# Side-chain variants of a nanobody against ribosomal protein uL14

The target is uL14, a protein of the large ribosomal subunit of Fusobacterium nucleatum subsp. nucleatum.

Target sequence: MVQQQTILNVADNSGAKKLMVIRVLGGSRKRFGKIGDIVVASVKEAIPGGNVKKGDIVKAVIVRTRKETRRDDGSYIKFDDNAGVVINNNNEPRATRIFGPVARELRARNFMKILSLAIEVI

Starting nanobody (VHH) sequence: QVQLVETGGGLVQPGGSLRLSCTASGFTNEIAEEHWVRQAPGKGLEWLSSIFVRGDNPSYADSVKGRFTISRDNAKNTLYLQMNSLQPDDTAVYFCAREDYGPYEPIKEYWGQGTQVTVSS

The site combines strands, which carry target I22, R23, V40 and G55 through K59, with loops that include Q4, N51 through K53, N88 through N90, and R94. The nanobody meets it with all three CDRs and framework residue W47. Numbering is sequential along each chain and follows no antibody scheme. All structures and effects on binding described here are computed, not measured.

## 1. D56→S

The CDR2 mutation D56→S is predicted to bind better than the starting design. The binder's aspartate only grazes target D56 and R94, whereas serine hydrogen-bonds to target D56. The backbones of binder N57 and Y60 also gain hydrogen bonds to target R94 and N90, respectively. A neutral hydroxyl probably suits an acidic neighbour better than another carboxylate does. This mutant becomes the current lead.

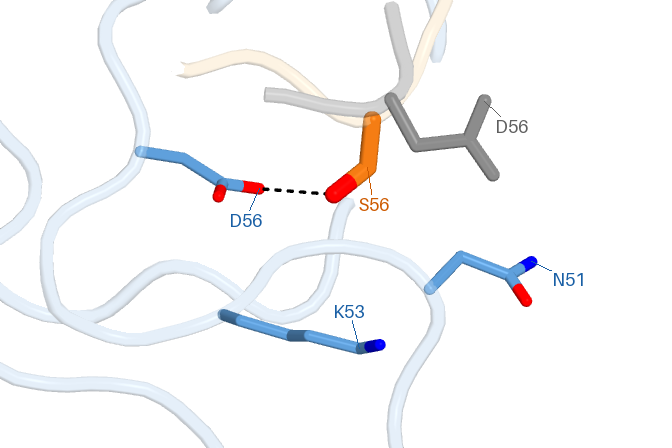
Binder D56→S beside target N51, K53 and D56, with the old side chain gray, the new one orange and target residues blue. Here and below, any dashes link polar atoms that lie close in one sampled model; the text follows the consensus of the predictions, so the two can differ.

## 2. G102→D

With G102→D in CDR3, the nanobody is again predicted to bind better. Both residues hydrogen-bond to target R23 through their backbone, and binder I107 loses its packing against R23 in this model. A negative charge near the arginine may help, but no salt bridge appears, and the contacts do not explain the gain. The mutation is carried forward.

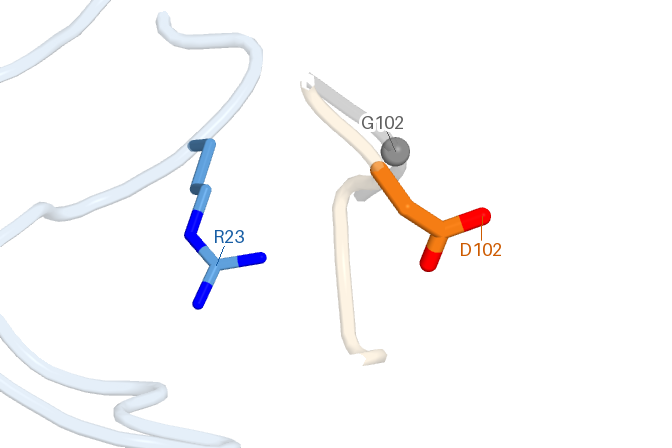
Binder G102→D beside target R23.

## 3. N57→L

The CDR2 mutant N57→L is predicted to bind better than the current lead. Leucine gives up asparagine's hydrogen bond to the backbone of target N51, keeps the packing and backbone hydrogen bond with target R94, and adds contact with target V52. Its shape may fit this space better, though the V52 contact need not be the cause. The current lead now carries S56, L57 and D102.

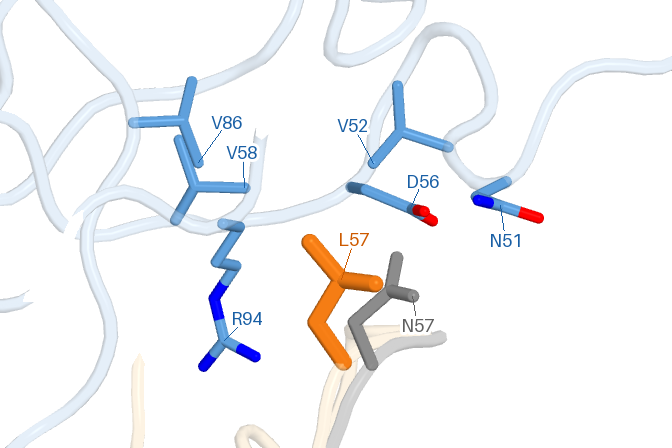
Binder N57→L among target N51, V52, D56, V58, V86 and R94.

## 4. R54→K

Predicted binding is essentially unchanged by R54→K in CDR2. Lysine loses arginine's hydrogen bond to the backbone of target G55 and its packing against target I57. The main-chain hydrogen bond with I57 survives, which may explain the tolerance. The current lead keeps arginine.

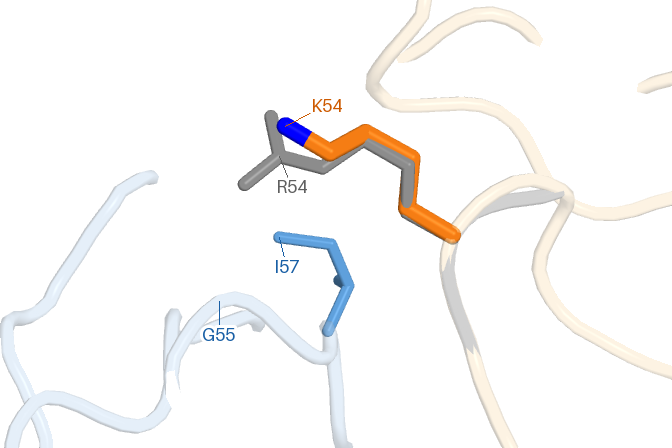
Binder R54→K beside target G55 and I57.

## 5. F52→W

The CDR2 mutant F52→W is predicted to bind about as well as the current lead and is not adopted. Phenylalanine rests on target V40, I57, V58 and K59, and tryptophan retains all but V58. Elsewhere, binder S56 gains a backbone hydrogen bond to target D56, while binder Y104 loses packing with target Q4. Either ring seems able to cover this largely nonpolar patch.

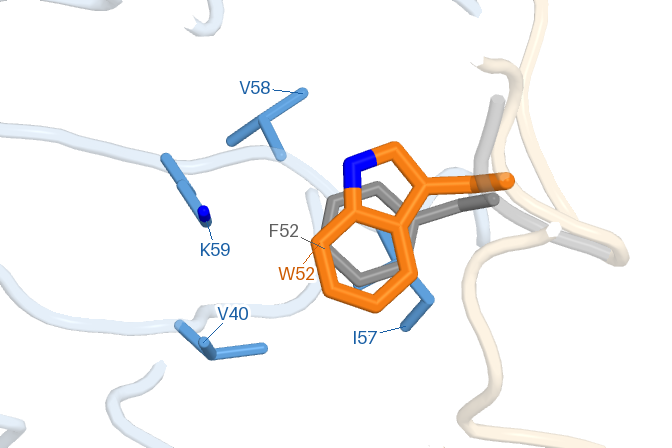
Binder F52→W against target V40, I57, V58 and K59.

## 6. R54→M

R54→M makes no appreciable difference to predicted binding, so the current lead stands. Like lysine, methionine keeps only the main-chain hydrogen bond with target I57, while binder L57 gains contact with target N51. Neither positive charge nor arginine's side-chain contacts appear necessary here.

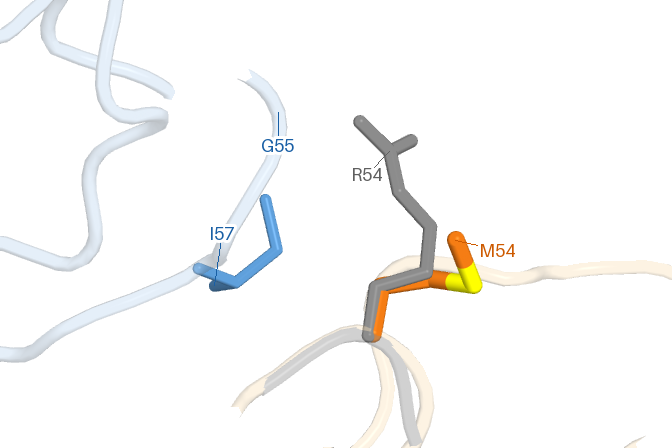
Binder R54→M beside target G55 and I57.

## 7. S59→Q

With S59→Q in CDR2, the nanobody is predicted to bind worse, and serine stays. Glutamine preserves the contacts with target N89 and reaches N88, but loses serine's hydrogen bond to target R94. Despite some new contacts elsewhere, binder W47 loses its packing with target N89, binder F52 its packing with target V40, and binder L57 its backbone bond to R94. The longer side chain probably displaces its neighbours.

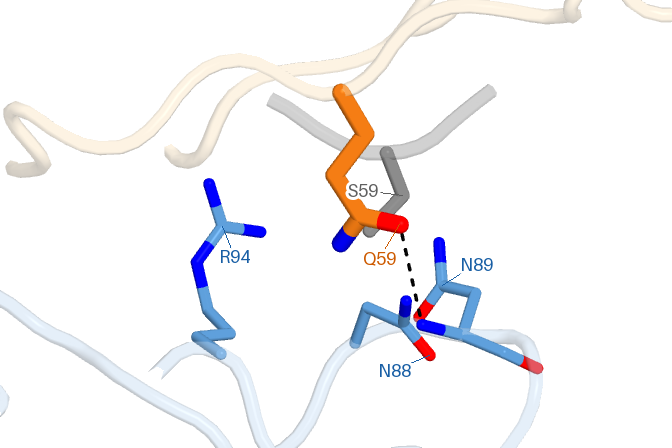
Binder S59→Q beside target N88, N89 and R94.

## 8. P58→Q

The CDR2 mutation P58→Q leaves predicted binding much the same and is not retained. Either residue hydrogen-bonds to target R94 through its backbone, suggesting that the side chain matters little. Nearby changes may offset one another: binder S56 gains a hydrogen bond to target K53, for example, as binder L57 loses its own to R94.

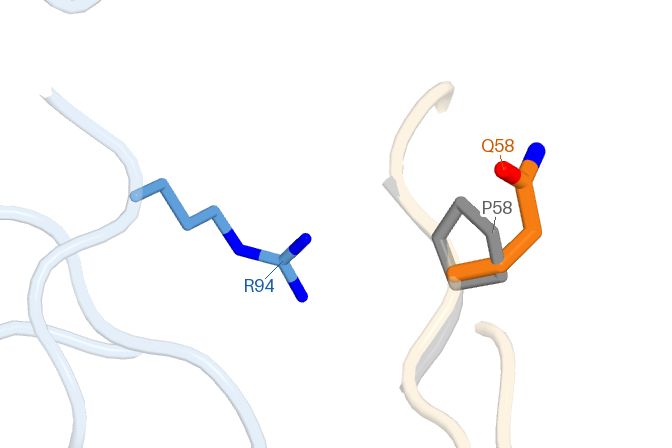
Binder P58→Q beside target R94.

## 9. L57→E

The L57→E mutant is predicted to bind on a par with the current lead, which keeps leucine. Glutamate loses contact with target V52 but maintains the packing and backbone hydrogen bond with target R94. Charge attraction to that arginine may compensate, although no salt bridge is modelled. A hydrophobic side chain is apparently not essential.

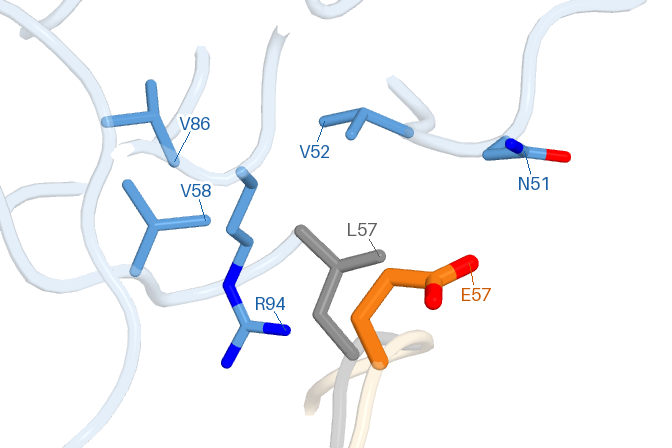
Binder L57→E among target N51, V52, V58, V86 and R94.

## 10. L57→F

L57→F yields a nanobody predicted to bind worse, and it is set aside. The ring keeps leucine's contacts and extends to target V58 and V86, but binder S59 loses its hydrogen bond to target R94. Target E92 also forms a salt bridge with binder K65 while approaching the like charge of binder D62. The extra bulk may shift the interface at a cost that added packing cannot repay.

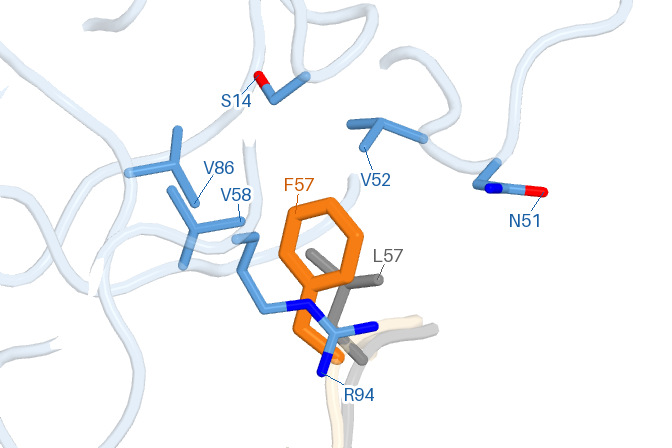
Binder L57→F among target S14, N51, V52, V58, V86 and R94.

## 11. F52→G

The F52→G mutant is predicted to bind far worse and is not kept. Glycine makes no stable contact where the ring covered target V40, I57, V58 and K59. Binder R54 also loses its hold on target I57, and binder E33 its hydrogen bond to target N89. New packing elsewhere does not compensate, which suggests that the ring anchors the surrounding interface.

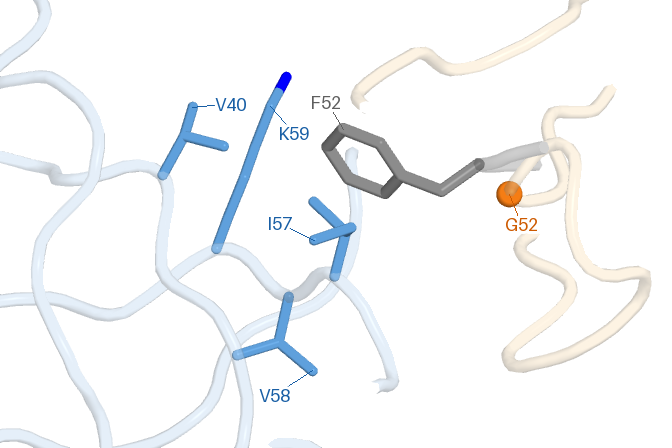
Binder F52→G with target V40, I57, V58 and K59.

## 12. Y104→N

Predicted binding holds steady with Y104→N in CDR3, and the current lead is unchanged. Tyrosine lies against target Q4 and hydrogen-bonds to it, whereas asparagine finds no lasting partner. Those contacts may be worth little, or may be balanced by new packing of binder L57 with target N51 and binder P103 with target I22.

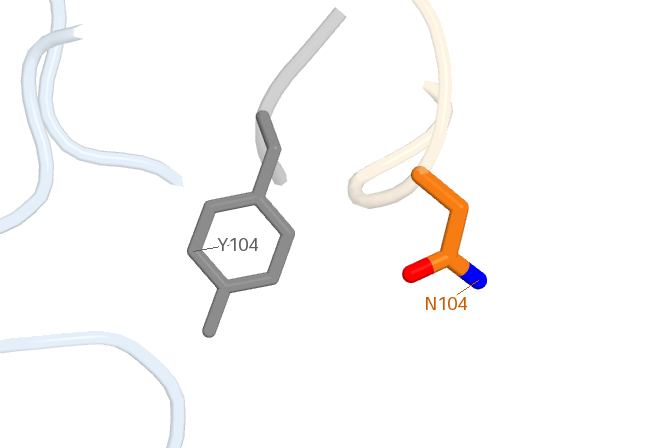
Binder Y104→N, with the old binder laid onto the new pose and no target residue close enough to draw.

## 13. F52→N

With F52→N, the nanobody is predicted to bind far worse, so phenylalanine remains. The mutant cannot be placed reliably on the target, leaving no new contacts to interpret. A small polar amide is presumably a poor substitute for a ring against target V40, I57, V58 and K59.

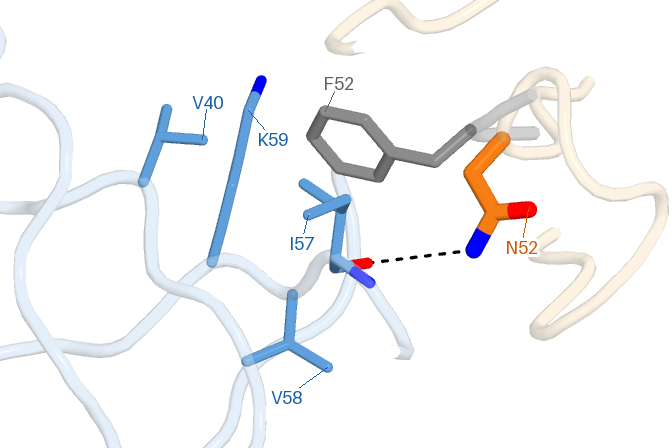
Binder F52→N with target V40, I57, V58 and K59.

## 14. L57→I

The L57→I mutant is predicted to bind worse and is not adopted. Isoleucine keeps the contacts with target R94 but touches target N51 in place of V52. Binder P58 loses its backbone bond to R94, and binder R54 loses its bond to target G55 and its packing with target I57. Branching next to the main chain may distort CDR2.

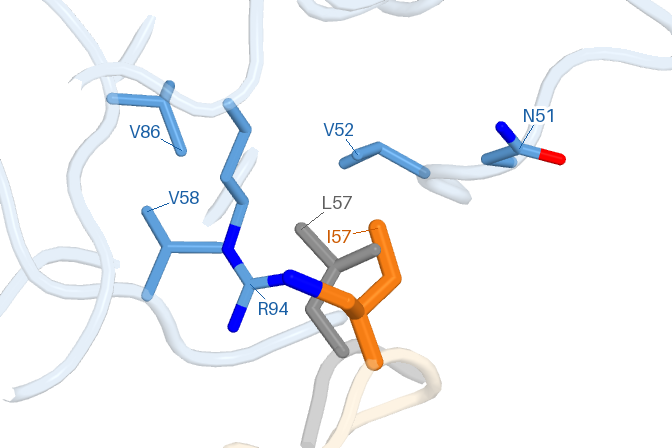
Binder L57→I among target N51, V52, V58, V86 and R94.

## 15. P103→Q

The CDR3 mutation P103→Q has little effect on predicted binding, and proline stays. Glutamine adds a hydrogen bond to the existing packing with target Q4. Binder S56 and Y104 gain hydrogen bonds to target K53 and R29, respectively, while Y104 loses packing with Q4. Such polar bonds may do little more than replace bonds to water.

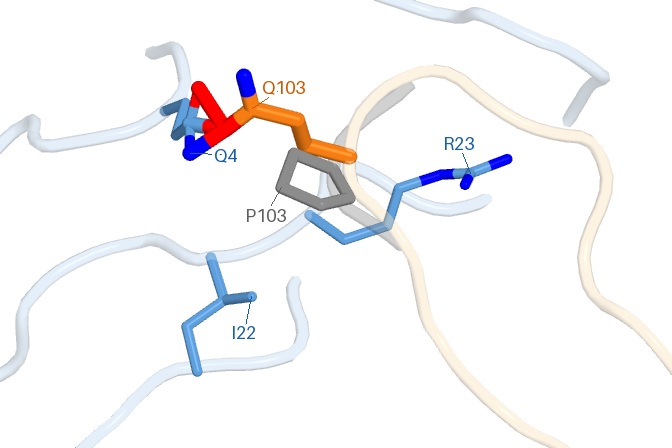
Binder P103→Q beside target Q4, I22 and R23.

## 16. E33→D

Carrying E33→D in CDR1, the nanobody is predicted to bind worse. Aspartate still hydrogen-bonds to target N89 but loses the salt bridge with target K59. Among other rearrangements, binder S50 loses its hydrogen bond to N89 as binder S59 gains one. Since the charge is the same, shorter reach is the likely cause. The current lead keeps glutamate.

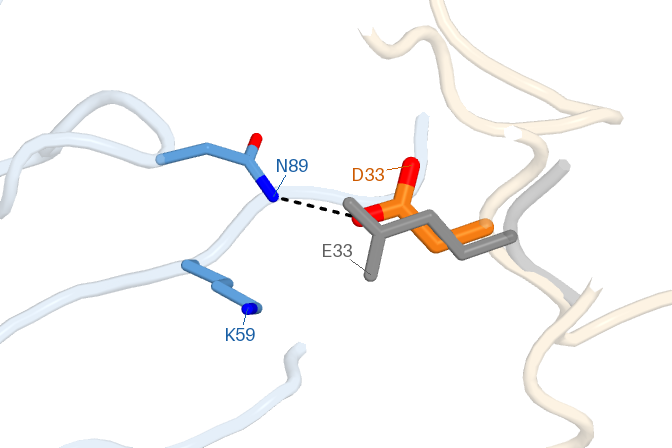
Binder E33→D beside target K59 and N89.

## 17. P103→M

The P103→M mutant is predicted to bind comparably to the current lead and is not carried forward. Methionine extends proline's packing from target Q4 to Q5 and adds a backbone hydrogen bond to Q4. Binder R54 and Y104 lose packing with target I57 and Q4, respectively, so gains and losses may cancel.

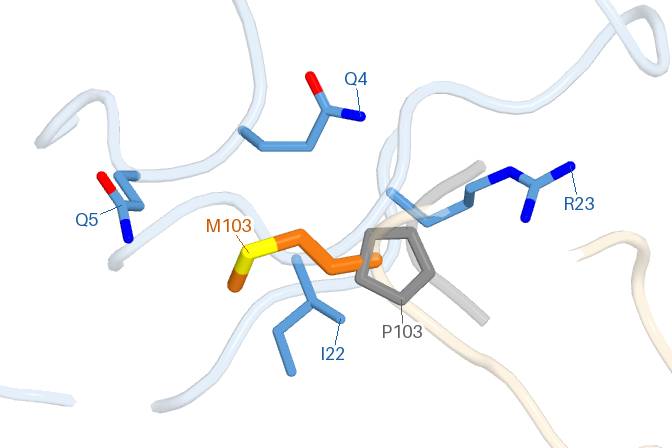
Binder P103→M beside target Q4, Q5, I22 and R23.

## What the predictions favor

The best design is mutant 3, which combines D56→S, G102→D and N57→L. It is predicted to bind far better than the starting design, and its interface is modelled with confidence.

Final sequence: QVQLVETGGGLVQPGGSLRLSCTASGFTNEIAEEHWVRQAPGKGLEWLSSIFVRGSLPSYADSVKGRFTISRDNAKNTLYLQMNSLQPDDTAVYFCAREDYDPYEPIKEYWGQGTQVTVSS

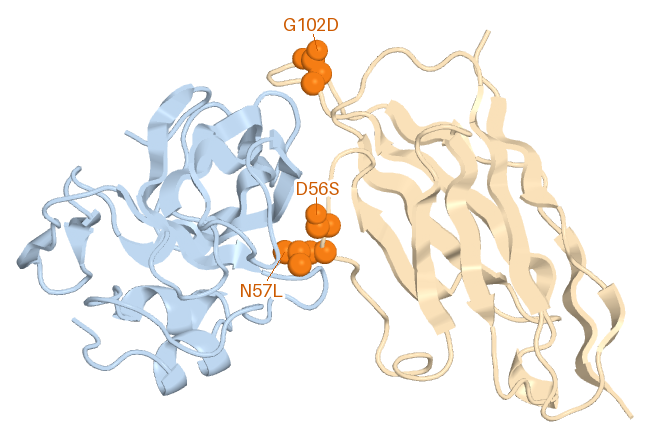
The whole final complex, with the target pale blue, the binder pale orange and side chains that differ from the start as orange spheres.

Above all, the predictions favor an aromatic side chain at binder position 52, covering the strand surface around target V40, I57 and K59. Phenylalanine and tryptophan both serve, whereas glycine and asparagine bring the largest losses. They also favor glutamate over aspartate at binder position 33, where it reaches target K59, and compact serine over glutamine at binder position 59, between target N89 and R94.

At binder position 56, serine is preferred to an acid facing target D56. Binder position 57 accepts leucine or glutamate against target R94, but bulky phenylalanine and β-branched isoleucine fare worse, as does the original asparagine. Aspartate is favored over glycine at binder position 102, near target R23, for reasons the contacts leave open. Binder positions 54, 58, 103 and 104 tolerate the substitutions tried, and additional contacts alone do not ensure better predicted binding.